# Side-chain replacements in a minibinder against MM_0082

Target, UPF0237 protein MM_0082 from Methanosarcina mazei: MTSSRFIITVIGSDRVGIVARITTVMASYNVNIVDISQTIMQGIFTMIMLAEAPKENFDLAAFQQAMDAEGKSLGVEVKVQHEDAFRFMHRI

Starting binder, 90 residues: SDEVKVETLLKILEEFADFFVKLARFGPKEEEDPVVKGRTGEFKDIIEAAAKFLRKVTGGDEELARELKAGGKRIRKELKRRLREVFAAQ

The predicted pose of the binder on its target:
Amino acid sequence: MTSSRFIITVIGSDRVGIVARITTVMASYNVNIVDISQTIMQGIFTMIMLAEAPKENFDLAAFQQAMDAEGKSLGVEVKVQHEDAFRFMHRI
Amino acid sequence: SDEVKVETLLKILEEFADFFVKLARFGPKEEEDPVVKGRTGEFKDIIEAAAKFLRKVTGGDEELARELKAGGKRIRKELKRRLREVFAAQ
Repeated sequence: MTSSRFIITVIGSDRVGIVARITTVMASYNVNIVDISQTIMQGIFTMIMLAEAPKENFDLAAFQQAMDAEGKSLGVEVKVQHEDAFRFMHRI
Repeated sequence: SDEVKVETLLKILEEFADFFVKLARFGPKEEEDPVVKGRTGEFKDIIEAAAKFLRKVTGGDEELARELKAGGKRIRKELKRRLREVFAAQ
């Protein structure tokens, strides 16, 4: 077990720098993009990502807080959801 | 441009559901129920994020937010069915 995975969603009014600033925060926490879908639809920027980080020593709460803060600074909604909590809850 | 429309956000939610179906097709062999529950739970929160954005850009229009949530719930039910179909085909 070498990584944690997340669903990250971004919804907001389209503006310069959303991708760059969101991915910069991800990089600063060693969060890598596994898969991504990005669309601009009638001035609305949207992005959904499957992302991963090392499981050991990864501060999920700090990452979620940093992503939320960057989203607020950009005026976009950012949601970070830990994938493994949903998918492994029935593994015994 | 023009005012943000519920129809546009519903199309965006449909694209997010498509992304979840794609992820299920590439995933490792896992139990169906945990994956279905996880993705639909995640999707429920995505609907709320879209509603929050809609309220922000419409100055708090709760009728439009309810309309978006209702449409989002229909998309979520369809996502559940689509995910089960992916597992049935494996």

The site is mostly a face of target strands, with hydrophobic I7, I11, I44 and I48 and, nearby, acidic D35, E77 and E83. The binder meets it with helices 1 and 2. All structures and binding effects here are computed, not measured.

Each mutant is compared with the template, the best design so far. Residues belong to the binder unless assigned to the target.

## E to K at position 15, P to K at 34, G to S at 38, R to Y at 39

Problem: What would you expect these replacements to do to binding, if anything?

Solution: They are predicted to strengthen it. In helix 2, S38 gains a hydrogen bond to target E83, while K34 loses proline's packing. Y39 packs against target E83 and F86, giving up a salt bridge but removing a positive charge near target R87. In helix 1, K15 loses a hydrogen bond to target T39. No single replacement can take the credit, and all four enter the template.

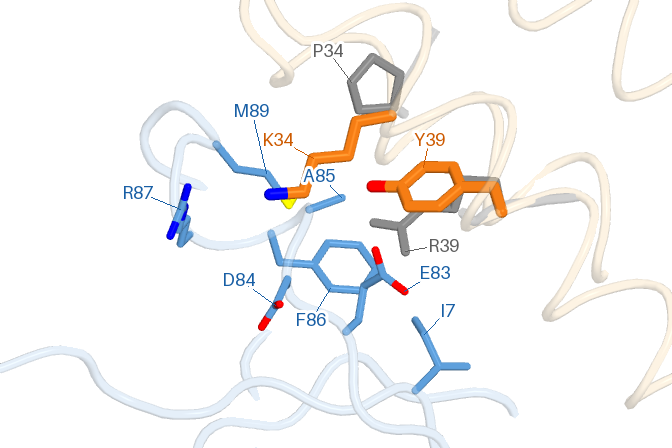
R to Y at position 39 and P to K at 34 (old gray, new orange), with target residues including E83, F86 and R87 (blue). These views use one predicted model apiece and draw its polar contacts as dashes; the text counts only contacts that most of the models share.

## F to T at position 53

Problem: What verdict would you give this replacement?

Solution: Unfavourable; predicted binding falls sharply. From helix 2, F53 covers target I11, G12, S13 and I44. Threonine reaches only the first two, and is probably too small and polar for this patch.

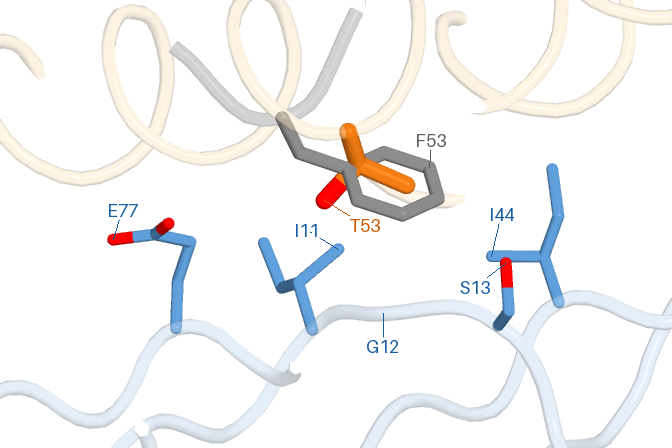
F to T at position 53, with target I11, G12, S13 and I44.

## K to M at position 11

Problem: Judge this mutant: does binding drop?

Solution: No, computed binding holds steady. Both side chains lie against target M41 from helix 1, suggesting that lysine's hydrocarbon stem serves as well as methionine. K11 stays.

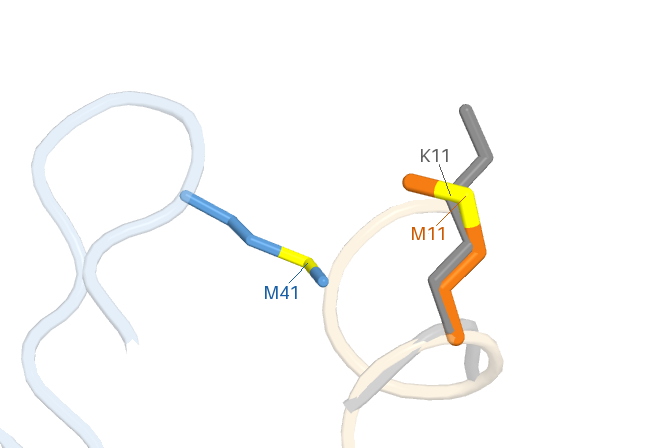
K to M at position 11, with target M41.

## V to E at position 4, F to L at 20, D to E at 33, S to E at 38

Problem: Do these replacements hurt binding?

Solution: Yes, the predicted loss is large. In helix 1, E4 only grazes target Q42, and L20 loses target I48. In helix 2, position 33 still has no steady contact, while E38 hydrogen-bonds to the backbone of target A85 but brings like charge near target E83. Lost packing and repulsion are both plausible causes, which this mutant cannot separate.

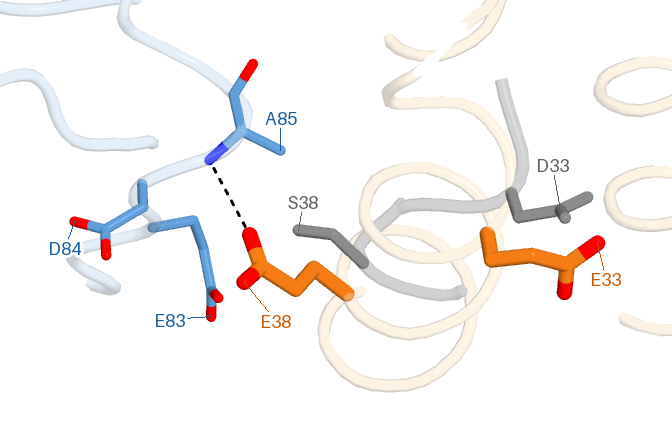
S to E at position 38 and D to E at 33, with target E83, D84 and A85.

## F to L at position 16

Problem: Does this replacement weaken or strengthen the association?

Solution: It weakens the modelled association. F16, in helix 1, spans target I11, T46, M47 and I48, whereas leucine keeps only the last. Leucine's shape may fit poorly, though lost contacts alone need not be the cause.

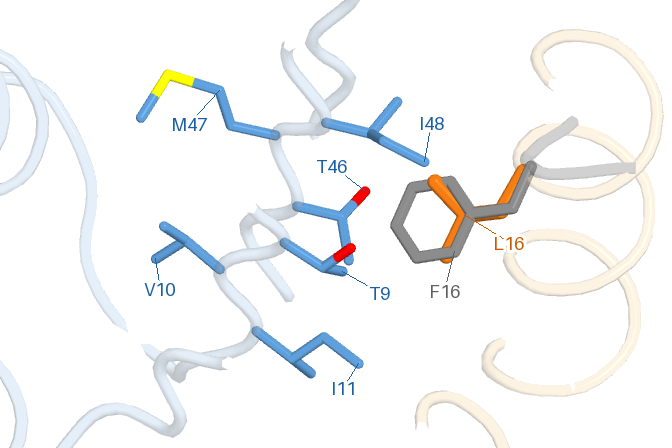
F to L at position 16, with target I11, T46, M47 and I48.

## A to W at position 50

Problem: What effect on binding, if any, would you expect here?

Solution: Much weaker binding is predicted. A50, in helix 2, just brushes target I11. Tryptophan presses against target I11 and T46, but binder T8 and L9 lose target I44. The bulky ring probably wedges helix 1 out of place.

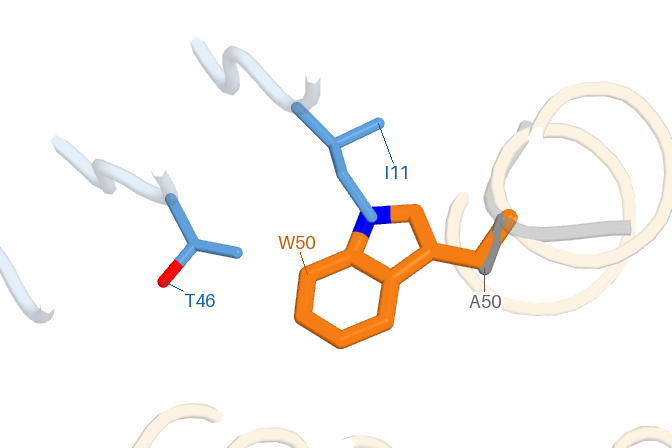
A to W at position 50, with target I11 and T46.

## F to L at position 20

Problem: What is your verdict on this replacement alone?

Solution: Unfavourable; computed binding drops steeply. F20 rests on target I7 and I48, while leucine scarcely reaches the former. These strand residues appear to need the broader ring. This replacement could suffice to explain the earlier four-replacement loss, though that does not clear its companions.

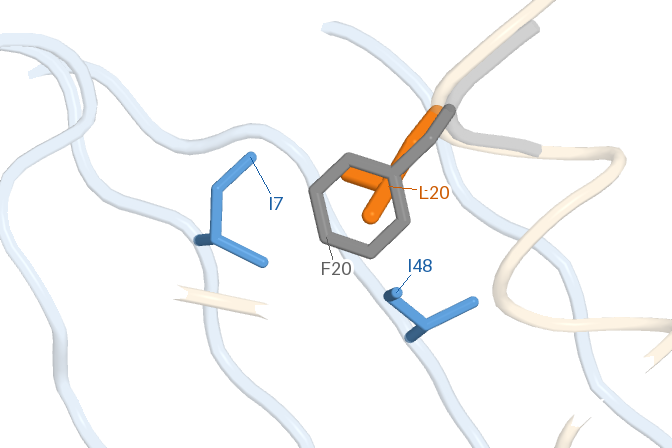
F to L at position 20, with target I7 and I48.

## Y to V at position 39

Problem: Does binding drop in this mutant?

Solution: No, it is predicted to hold steady. Valine gives up tyrosine's packing against target E83 and F86 and only skims target F86 and M89, so the ring seems dispensable. The template keeps Y39.

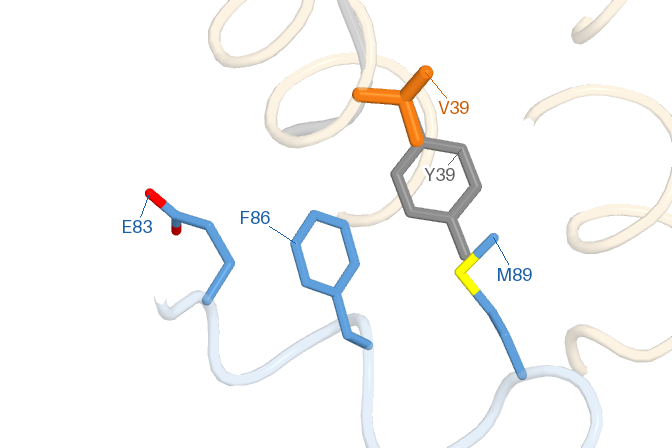
Y to V at position 39, with target E83, F86 and M89.

## D to Y at position 45

Problem: Does this replacement hurt binding?

Solution: Yes, it hurts predicted binding. D45, in helix 2, lightly touches target K79 and Q81. Tyrosine packs against target Q81 and F86, but binder F26 and P28 lose contacts with the target's C-terminal tail. These shifts do not clearly explain the loss.

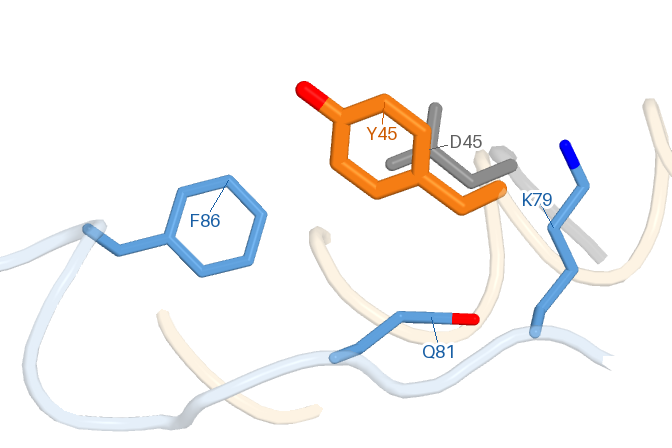
D to Y at position 45, with target K79, Q81 and F86.

## F to I at position 16

Problem: Is the association weaker or stronger in this mutant?

Solution: Neither, by computation, so F16 stays. Like leucine, isoleucine keeps only target I48, yet it is tolerated. The ring is therefore not essential. Branching may matter, but the contacts do not explain the difference.

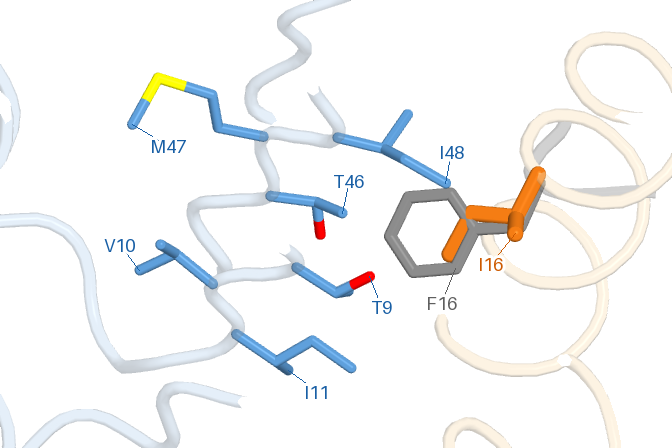
F to I at position 16, with target I11, T46, M47 and I48.

## F to W at position 26

Problem: What would you expect this replacement to do to binding?

Solution: It is expected to weaken it. F26, at the end of helix 1, lies against target M89 and I92 and shares a backbone hydrogen bond with target H90. Tryptophan sits against target D35 instead, and binder F20 loses target I48. The larger ring may disturb neighbouring packing.

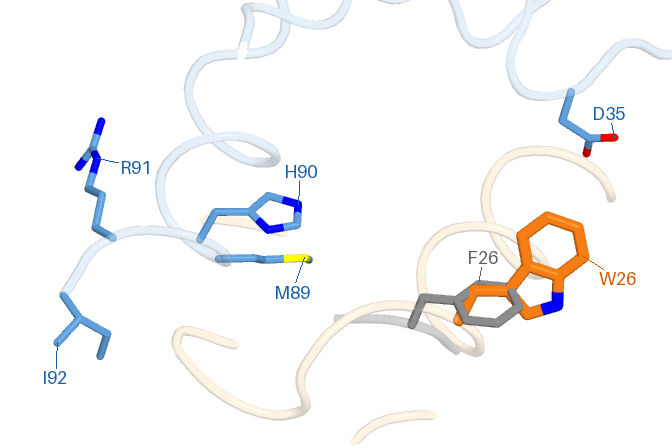
F to W at position 26, with target D35, M89, H90 and I92.

## F to I at position 16, F to G at 26, E to Y at 31, A to E at 89

Problem: What verdict would you give this combination?

Solution: Neutral; predicted binding is flat, and the template stands. I16 contacts target T46 and I48, and G26 nearly lets go of the target's tail. Loop residue Y31 meets target F88 as glutamate does, and position 89, in helix 3, stays off the interface. Unless the replacements compensate for one another, F26's contacts seem to contribute little.

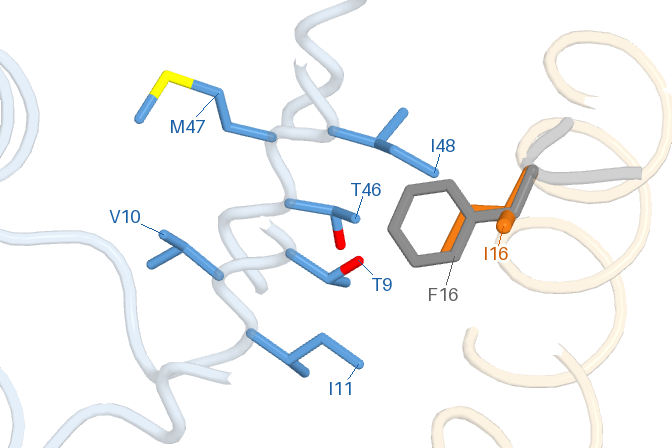
F to I at position 16, with target I11, T46, M47 and I48.

## F to K at position 26

Problem: Judge this mutant: does binding fall?

Solution: No, predicted binding climbs slightly. Lysine trades the contacts with the target's tail for a salt bridge to target D35. A flexible, positive side chain probably suits this acid better than tryptophan does. K26 joins the template.

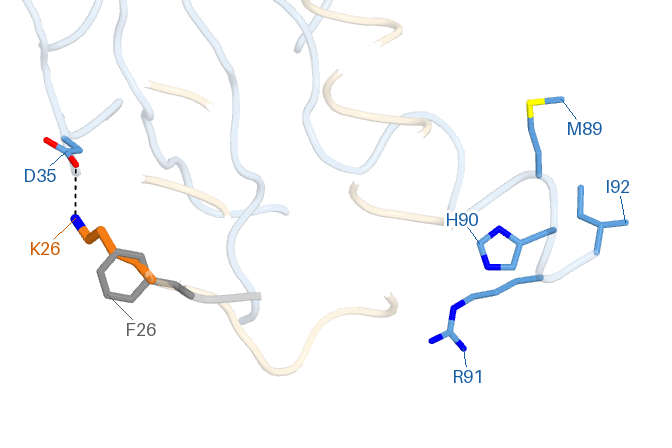
F to K at position 26, with target D35, M89, H90 and I92.

## A to L at position 49

Problem: Does this replacement harm binding?

Solution: No, it is predicted to help. From helix 2, alanine contacts only target K79, while leucine also reaches target T9, I11 and E77. It probably fills spare room over the strands, burying more nonpolar surface. L49 is carried forward.

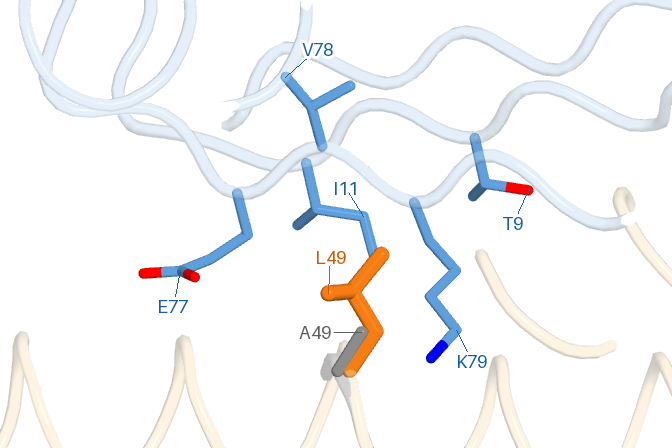
A to L at position 49, with target T9, I11, E77 and K79.

## E to K at position 42

Problem: Does this charge reversal weaken or strengthen the association?

Solution: It does neither in the model. Both helix 2 residues pack against target Q81 and hydrogen-bond to it through their backbone, which may explain the indifference to charge. Lysine also touches target I7, without evident benefit. E42 stays.

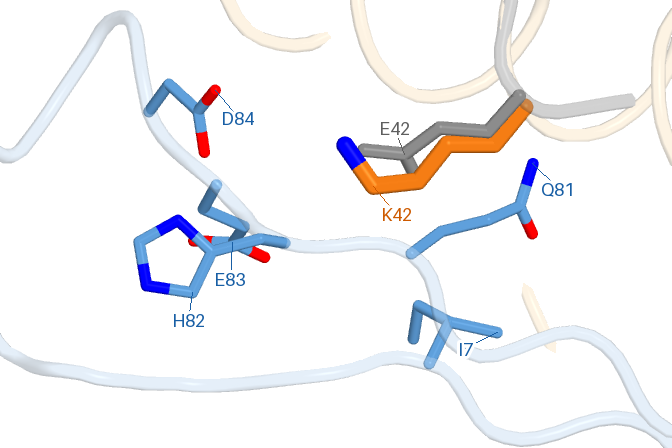
E to K at position 42, with target I7, Q81 and E83.

## G to K at position 27

Problem: What, if anything, should this replacement do to binding?

Solution: The prediction is stronger binding. The loop glycine has no lasting target contact, whereas lysine forms a salt bridge with target E83. Binder K34 also gains a salt bridge, and S38 a hydrogen bond, to target D84. Better charge matching at this acidic patch is the likely reason. K27 enters the template.

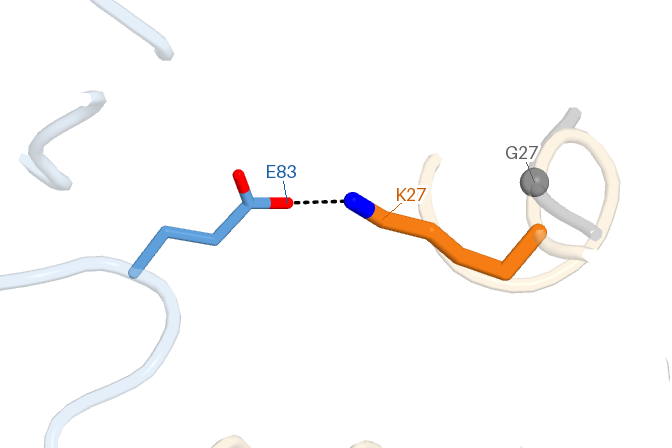
G to K at position 27, with target E83.

## K to F at position 56

Problem: What verdict does this replacement deserve?

Solution: Neutral; computed binding is about level. K56, in helix 2, pairs with target E77 and hydrogen-bonds to the backbone of target G75. Phenylalanine makes no steady contact, so those polar links may be worth little, perhaps because water competes for them. K56 stays.

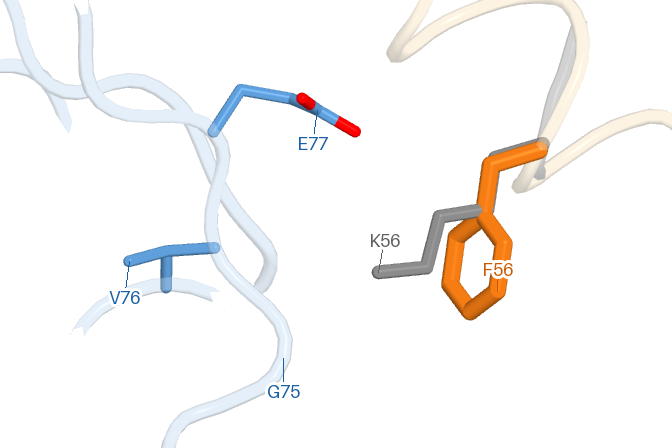
K to F at position 56, with target G75, V76 and E77.

## What this target wants from a binder

The best design carries K15, K26, K27, K34, S38, Y39 and L49. It is predicted to bind far better than the start, with a confidently modelled interface.

Its sequence: SDEVKVETLLKILEKFADFFVKLARKKPKEEEDKVVKSYTGEFKDIIELAAKFLRKVTGGDEELARELKAGGKRIRKELKRRLREVFAAQ

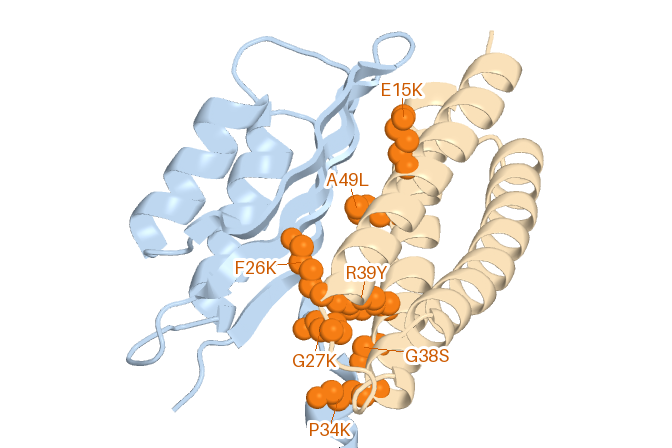
The final complex, target pale blue and binder pale orange, with side chains that differ from the start as orange spheres.

The predictions favor hydrophobic coverage of the target's strands: F20 over target I7 and I48, F53 over target I11 and I44, and L49 over target T9 and K79. Position 16 accepts phenylalanine or isoleucine, but does less well with leucine.

Around that core, they favor positive side chains that reach target acids: K27 for target E83 and, more modestly, K26 for target D35. Positions 11, 39, 42 and 56 tolerate the replacements tried, so not every contact carries weight.

They disfavor the smaller side chains tried at 20 and 53, and bulky rings such as tryptophan at 26 or 50 and tyrosine at 45. Added size appears to pay only where the target leaves room for it.